Side-chain replacements in a nanobody against a bacterial cytidine deaminase

The target is a cytidine deaminase from Gammaproteobacteria: MSDINWPALQSAAQQAAAQAYAPYSQFPVGVAVLAESGNIYTGCNVENASYGGTVCAERNAIAAAVVAGERKFRALLVYTPQPALTPPCGICRQVIAEFFSPDAPVASCNHLQQQQLWTLGELLPAAFTPTYLANSSKVGA

The starting binder is a nanobody, numbered sequentially along its chain: DVQLQASGGGSVQAGGSLRLSCVASQNIDKFDYMGWYRQVPGSQRERVALIWGDYAQYAGSVEGRFTISRDNAKNSIYLQMNNLKPEDSAVYYCRAYAERAYWGQGTQVTVSS

Co-folded model of the target and the binder:
């Protein structure tokens, strides 16, 4: 795989944010995920009047990629039109951890062309992952 | 297989400068990110600086004093360390990531007061 096209990820996430359904927070978020295939998938936040029914941009982007047959990912980038560089929320960190290496880059960018990068493991140390289920001893069953 | 060769460590008095180098065995534009980490005995490695795309990022304790840079033609990243303090004393490791993490062997930096 050649180098990551960070500008393409940023553009895709920004376009997705423009479609956000965020009437309650007025906080549009867009996400682009880069699959190992080289394909880019996007999502935006879709809010709900019952706030627990809100689905974050990260989960929507990963779901779209999985529907397309993707299982392995290189990077995830979050776009928000704010000066603050916002990392994924806690629920989304766990969802990302299902599919991404703990060393994989998770980036945030804004409308000021600034970026910050974390590894997934920095965002969610000691995440509960499929390896814990595969490695569960028969003792607990 | 990727190898990373870190060098440039040494001893310096507080207020001094050092420049660390890390040479990769392959084109560094193939890595998703690279960086410098440091470790004091008995502690976990801590991130000092990252470089990816056209961006650089620093730990708060070194911001304004350290500069990470990249030279793709030499397959190298660098860490310019200015105004060094005794708390900067550590083994410094370079890191690169593409599908998995790769680490160089460390280079010792010692800053005396």
């Amino acid at each position: 795989m050649s180098d990551i096209n960070w500008p393409a990820l940023q553009s895709a996430a920004q376009q997705a944010a423009a479609q956000a359904y965020a009437p309650y927070s007025q906080f549009p978020v867009g996400v682009a995920v880069l699959a190992e295939s080289g394909n880019i998938y996007t999502g935006c936040n879709v809010e709900n009047a019952s706030y627990g029914g809100t689905v974050c941009a990260e989960r929507n982007a990963i779901a779209a990629a999985v529907v397309a047959g993707e299982r392995k990912f290189r990077a995830l980038l979050v776009y928000t039109p704010q000066p603050a560089l916002t990392p994924p929320c806690g629920i989304c960190r766990q969802v990302i951890a299902e599919f991404f290496s703990p060393d994989a880059p998770v980036a945030s960018c804004n409308h000021l062309q600034q970026q910050q990068l974390w590894t997934l493991g920095e965002l969610l140390p000691a995440a509960f992952t499929p390896t814990y289920l595969a490695n569960s001893s028969k003792v607990g069953a | 297989d990727v190898q990373l060769q870190a060098s440039g460590g040494g001893s310096v008095q507080a207020g001094g400068s050092l420049r660390l180098s890390c040479v990769a065995s392959q084109n560094i534009d193939k890595f998703d990110y690279m960086g410098w980490y440091r470790q004091v005995p008995g502690s976990q490695r801590e991130r000092v600086a990252l470089i990816w795309g056209d961006y650089a990022q620093y730990a708060g304790s070194v911001e304004g004093r350290f500069t990470i840079s990249r030279d793709n033609a030499k397959n190298s990243i660098y860490l310019q360390m200015n105004n060094l303090k005794p708390e900067d004393s550590a083994v410094y490791y370079c890191r690169a990531y593409a599908e998995r993490a790769y680490w160089g062997q460390g280079t010792q930096v010692t800053v005396s007061s």

The site spans the target's N-terminus, the loop and strand around Asp103 and Pro105, and the strand from Gln115 to Thr119. The binder's CDR2 and framework Arg47 lie along that last strand, while CDR1 and CDR3 converge on the Asp103 region. All structures and changes in binding here come from calculation, not experiment. Each mutant is built on the baseline, the best design so far, and compared with it.

Y55L sends computed binding sharply down. Tyr55, in CDR2, rests against the target's Gln115, and with leucine the binder has no reliable pose. A flat, partly polar ring may suit the glutamine amide better than a branched hydrocarbon does.

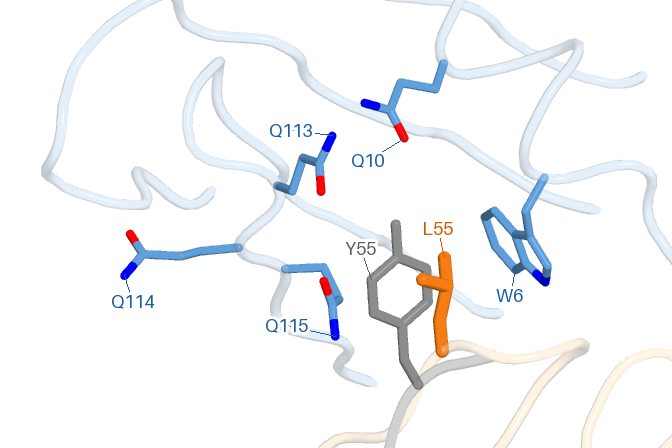
Y55L near target Trp6, Gln10 and Gln115, with the old side chain gray, the new one orange and target residues blue. Only one of the repeated predictions is pictured each time, with dashes for its possible hydrogen bonds; only those that persist from model to model count as bonds in the text.

D29S comes out ahead in the prediction and becomes the baseline. This CDR1 position only grazes the target's Asp3, before and after, so the benefit plausibly comes from removing a negative charge near another. Elsewhere, the binder's Trp52 gains contact with target Ala107.

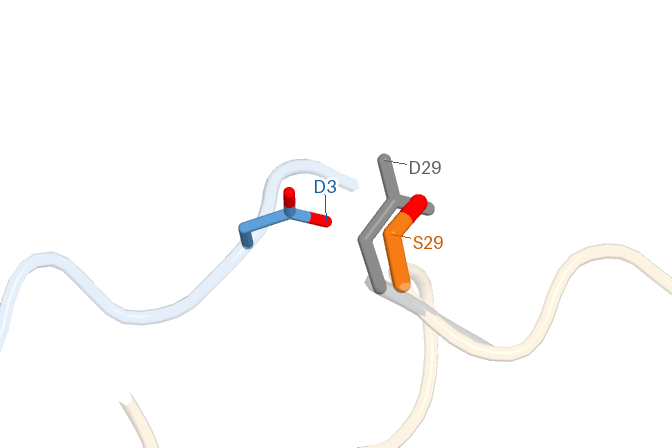
D29S beside target Asp3.

Q57I+Y97N is strongly disfavored by the calculation, with no dependable pose. In the baseline, Gln57 of CDR2 lies against target Gln116 and Leu117 and hydrogen-bonds to the Leu117 backbone, while Tyr97 of CDR3 covers target Asp103, Ala104 and Pro105. Isoleucine cannot make that side-chain bond and asparagine offers far less surface, so either could be responsible.

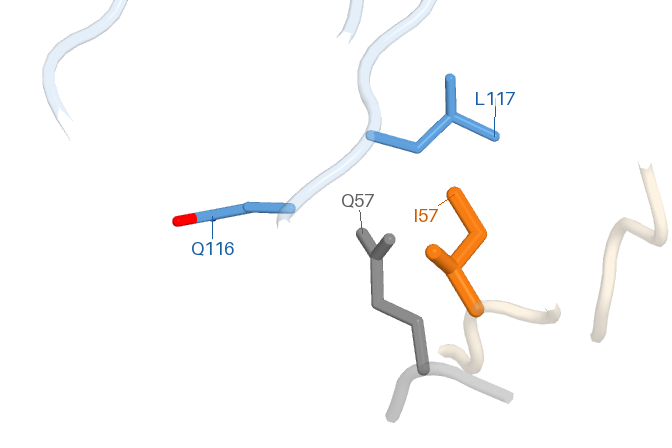
Q57I beside target Gln116 and Leu117.

D32G+Y33R brings a large predicted loss, and the complex cannot be modelled with confidence. Both positions are in CDR1. Asp32 touches target Ile4 and forms a salt bridge with Arg74; Tyr33 hydrogen-bonds to the target's Asp103 backbone and sits on Pro105 and Thr119. Glycine removes the acid and arginine the ring, and their effects cannot be separated here.

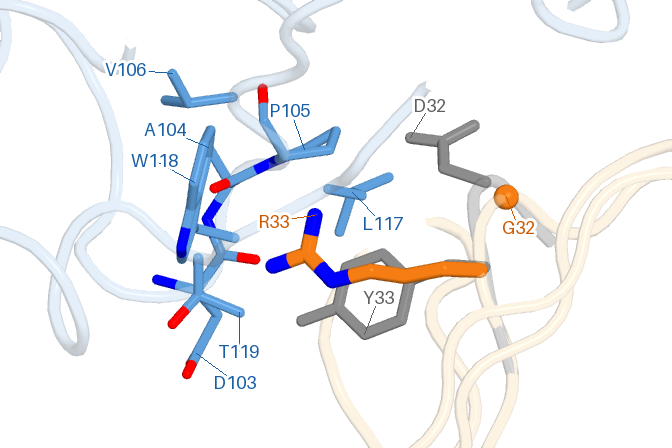
D32G+Y33R laid onto the baseline's pose, near target Asp103, Pro105, Leu117 and Thr119.

Q57H+A101R underperforms badly in silico. Histidine is more rigid than Gln57 and may not reach the target's Leu117 backbone. Ala101, in CDR3, just brushes target Asp103, where arginine would complement the charge but add considerable bulk. With no trustworthy pose, the cause stays open.

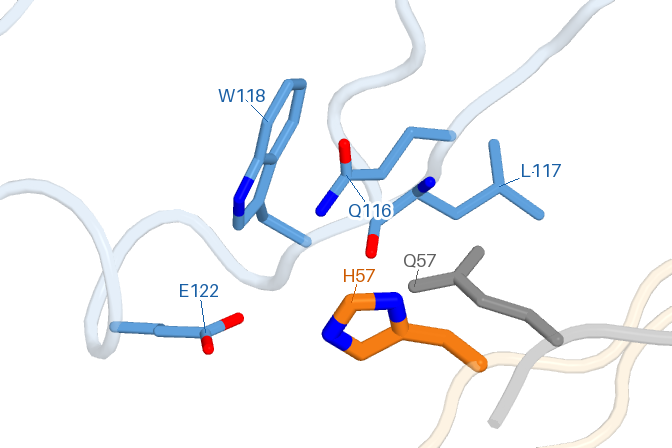
Q57H near target Gln116, Leu117, Trp118 and Glu122.

With Y97W+A101D, computed binding goes down steeply. Trp97 leaves the target's Ala104 and Pro105 and lies against its Ser101 and Asp103, hydrogen-bonding to the Asp103 backbone. The binder's new Asp101 puts a negative charge close to that same aspartate. Repulsion and lost nonpolar packing could each outweigh the added bond.

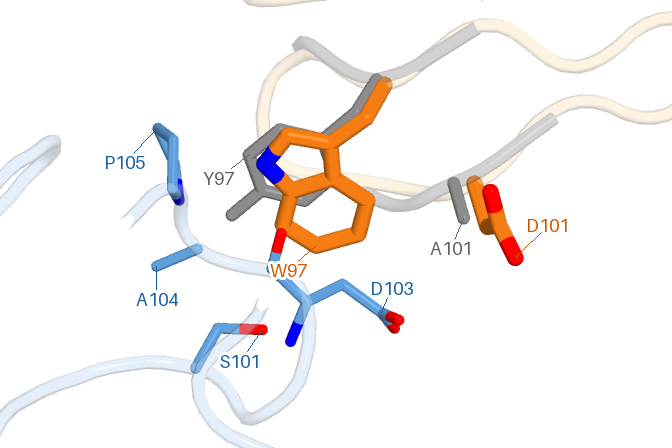
Y97W+A101D beside target Ser101, Asp103, Ala104 and Pro105.

W52E falls far behind in the prediction and leaves the binder's placement uncertain. Trp52, in CDR2, spreads across target Trp6, Ala107, Gln115, Gln116 and Leu117. Glutamate would cover much less of this uncharged, partly hydrophobic patch and bring a charge with no obvious partner.

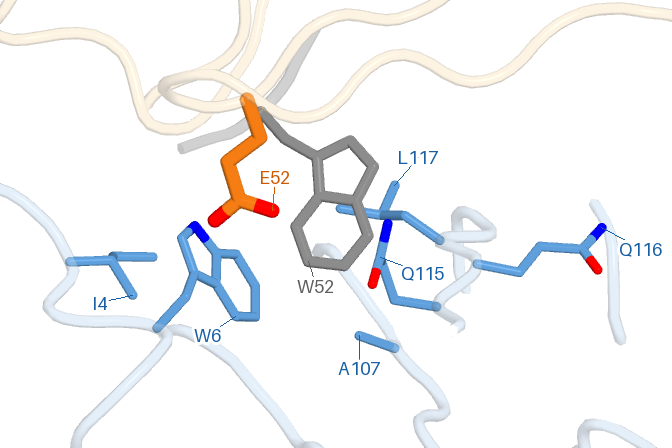
W52E laid onto the baseline's pose, near target Trp6, Ala107 and Gln115 to Leu117.

W52Y gives a predicted loss, though a more moderate one. Tyrosine keeps target Trp6 and Leu117 but lets go of Ala107, Gln115 and Gln116, while the binder's Tyr55 gains a hydrogen bond to Gln115. The smaller ring seems to do only part of the indole's job.

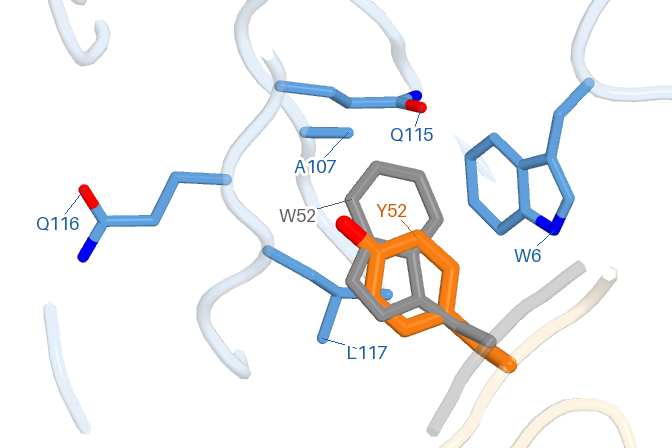
W52Y against target Trp6, Ala107 and Gln115 to Leu117.

W52Y+Y55H also underperforms in silico. Tyr52 and His55 both touch and hydrogen-bond to target Gln115, and Tyr52 still meets Trp6 and Leu117, but its contacts with Ala107 and Gln116 are missing. Extra polar bonds apparently do not make up for the tryptophan's breadth.

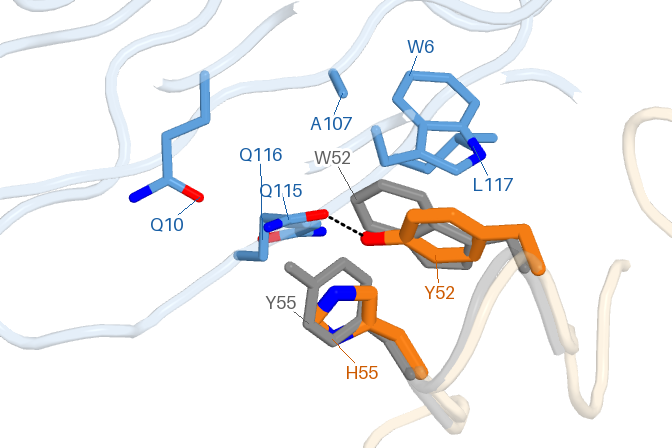
W52Y+Y55H near target Trp6, Gln10, Gln115 and Leu117.

Y33R by itself is heavily disfavored by the calculation. Arginine keeps the hydrogen bond to the target's Asp103 backbone and the contact with Pro105, trading Thr119 for Leu117, which the binder's Leu50 now also packs against. Around it, however, the salt bridges from Asp32 to target Arg74 and from Arg95 to target Asp103 disappear, and Tyr97 loses target Ala104. The tyrosine ring therefore seems to help hold its neighbors in register. This replacement could also suffice to explain the earlier D32G+Y33R result.

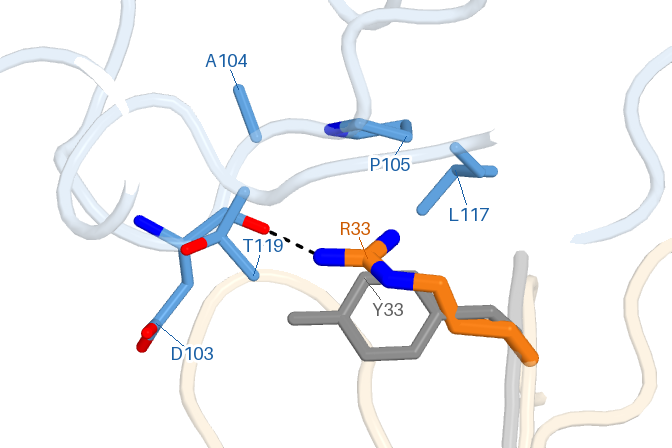
Y33R beside target Asp103, Pro105, Leu117 and Thr119.

For K30L+Y97F the predicted loss is large, and no convincing pose emerges. Lys30, in CDR1, makes only glancing contact with target Met1 and Asp3, although its charge may complement the latter. Phenylalanine keeps the ring that Tyr97 lays over target Asp103 to Pro105 and drops just the hydroxyl. The baseline contacts do not explain so severe a result.

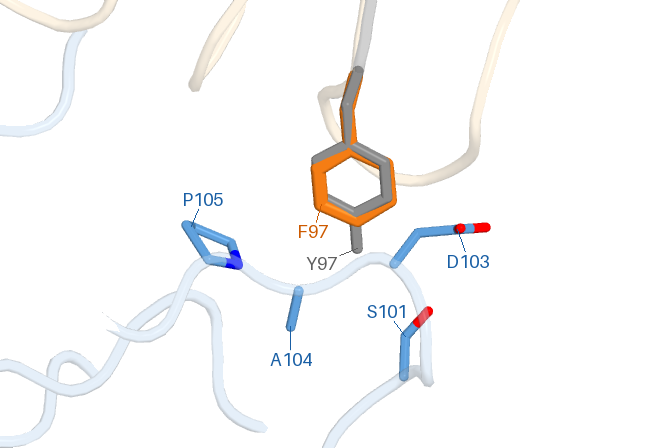
Y97F beside target Ser101, Asp103, Ala104 and Pro105.

L50G lowers computed binding greatly, leaving the pose unresolved. Leu50, in CDR2, hardly reaches the target's Leu117, so direct contact accounts for little. It may instead support the binder's nearby aromatic side chains, or glycine may loosen the strand leading to Trp52.

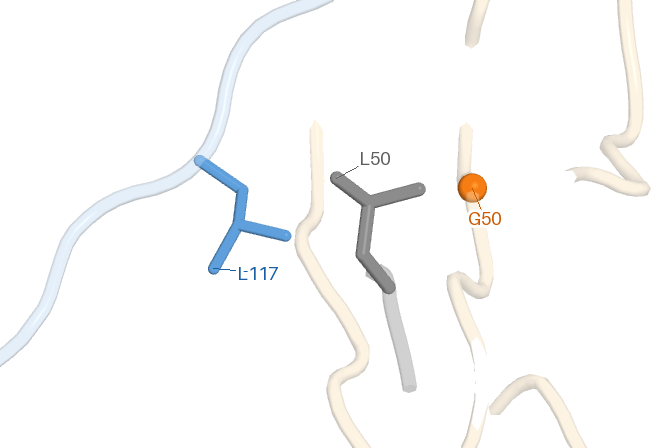
L50G near target Leu117.

W52A comes out far behind in the prediction, without a credible pose. A methyl group cannot span the target's patch from Trp6 to Leu117. Since alanine adds no charge, lost surface looks like the common thread at this position, with tyrosine preserving the most and suffering least.

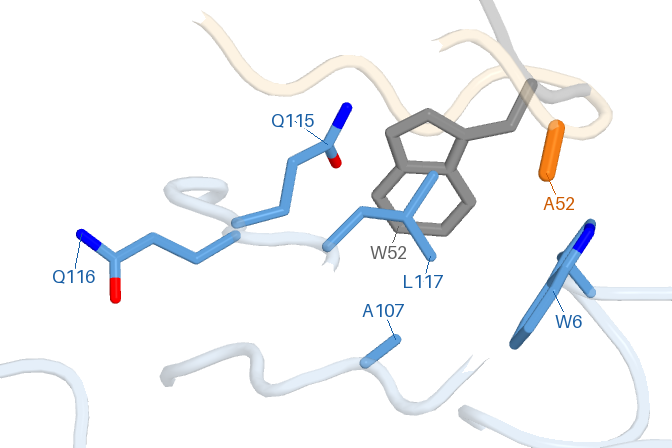
W52A facing target Trp6, Ala107 and Gln115 to Leu117.

E99R+A101S is favored by the calculation, and both CDR3 replacements join D29S in the baseline. Arg99 retains the glutamate's contact with target Met1 and adds a salt bridge to Glu36. The binder's Ser101 hydrogen-bonds to target Asp103, which alanine merely brushed. Each gives a target acid a suitable partner, but their shares of the gain are unknown.

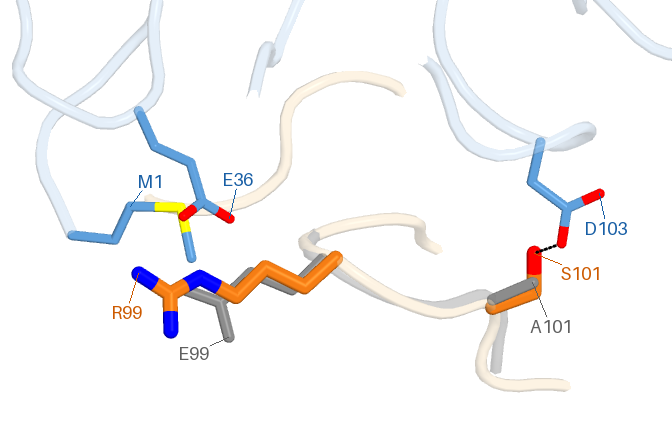
E99R+A101S with target Met1, Glu36 and Asp103.

W52Y+R99Y produces a large predicted loss. Tyr52 holds target Trp6, Gln115 and Leu117 but misses Ala107 and Gln116. Tyr99 leans on target Glu36 without the salt bridge and no longer touches Met1. W52Y alone cost less on the previous baseline, hinting that losing the arginine adds to the penalty.

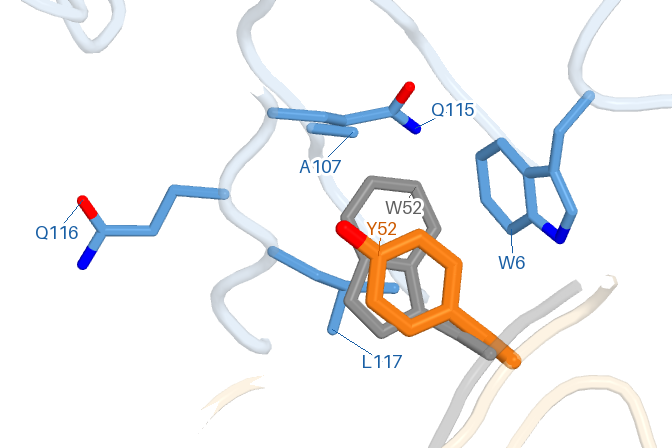
W52Y near target Trp6, Ala107 and Gln115 to Leu117.

Y33T takes computed binding a long way down, and the binder has no well-defined position. Threonine has a hydroxyl, but is probably too short to reach the target's Asp103 backbone while covering Pro105 and Thr119. Taken with the arginine result, this suggests that the ring's shape matters as well as hydrogen bonding.

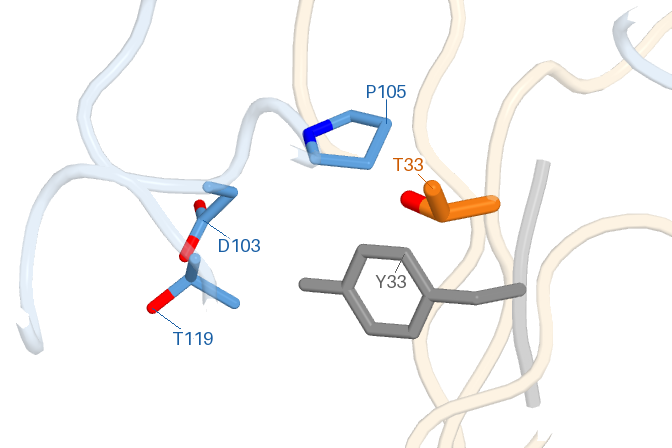
Y33T near target Asp103, Pro105 and Thr119.

R95K leaves computed binding about level and is not carried forward. Lysine preserves this CDR3 position's salt bridge with target Asp103, and the binder's Tyr97 picks up a hydrogen bond to the target's Ser101. Either long, positive side chain seems adequate.

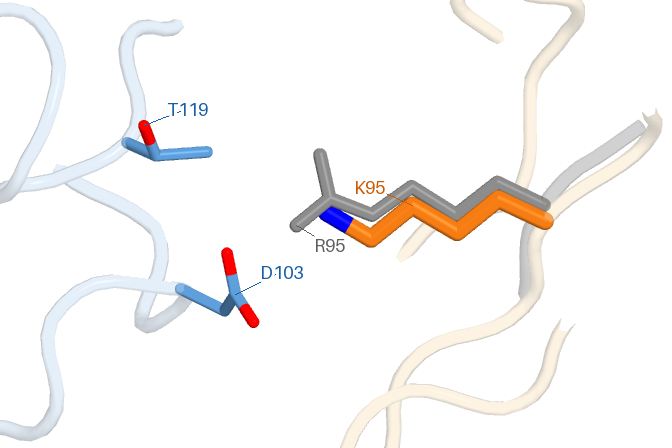
R95K with target Asp103 and Thr119.

K30S+Y55H is markedly disfavored by the calculation and yields no reliable pose. Serine removes the positive charge near target Met1 and Asp3, and histidine shrinks the ring against target Gln115. His55 was compatible with a pose alongside Tyr52, which casts some suspicion on losing Lys30, but neither replacement is tested alone.

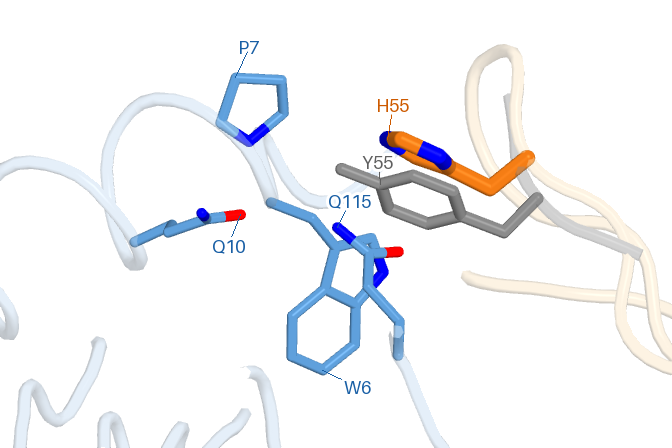
Y55H near target Trp6, Pro7, Gln10 and Gln115.

The best design overall is D29S+E99R+A101S. It comes out far ahead of the starting nanobody in the prediction, although confidence in its modelled interface is only moderate.

Its sequence is: DVQLQASGGGSVQAGGSLRLSCVASQNISKFDYMGWYRQVPGSQRERVALIWGDYAQYAGSVEGRFTISRDNAKNSIYLQMNNLKPEDSAVYYCRAYARRSYWGQGTQVTVSS

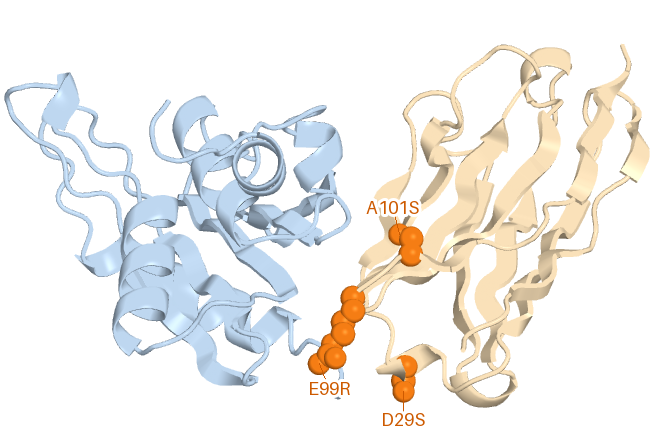
The final complex, with the target pale blue, the binder pale orange and the side chains that differ from the start as orange spheres.

For this target, the predictions favor a core of aromatic binder residues: tryptophan at 52 across target Trp6, Ala107 and Gln115 to Leu117, tyrosine at 33 over the Asp103 backbone and Pro105, and tyrosine at 55 against Gln115. Leu50 is worth keeping despite its slight contact. Tyr97, Gln57, Asp32 and Lys30 also look best left alone, though they were only changed in pairs. Framework Arg47, which binds the target's Leu117 backbone and Glu122, was never varied.

Around that core, the predictions favor complementing the target's acids: arginine or lysine at 95 and a small donor such as serine at 101 for Asp103, arginine at 99 for Glu36, and neutral serine at 29 near Asp3. The support for 99 and 101 comes from their joint replacement. The things to avoid are shrinking or removing the core rings, putting glycine at 50 and, probably, placing negative charge beside the target's acids.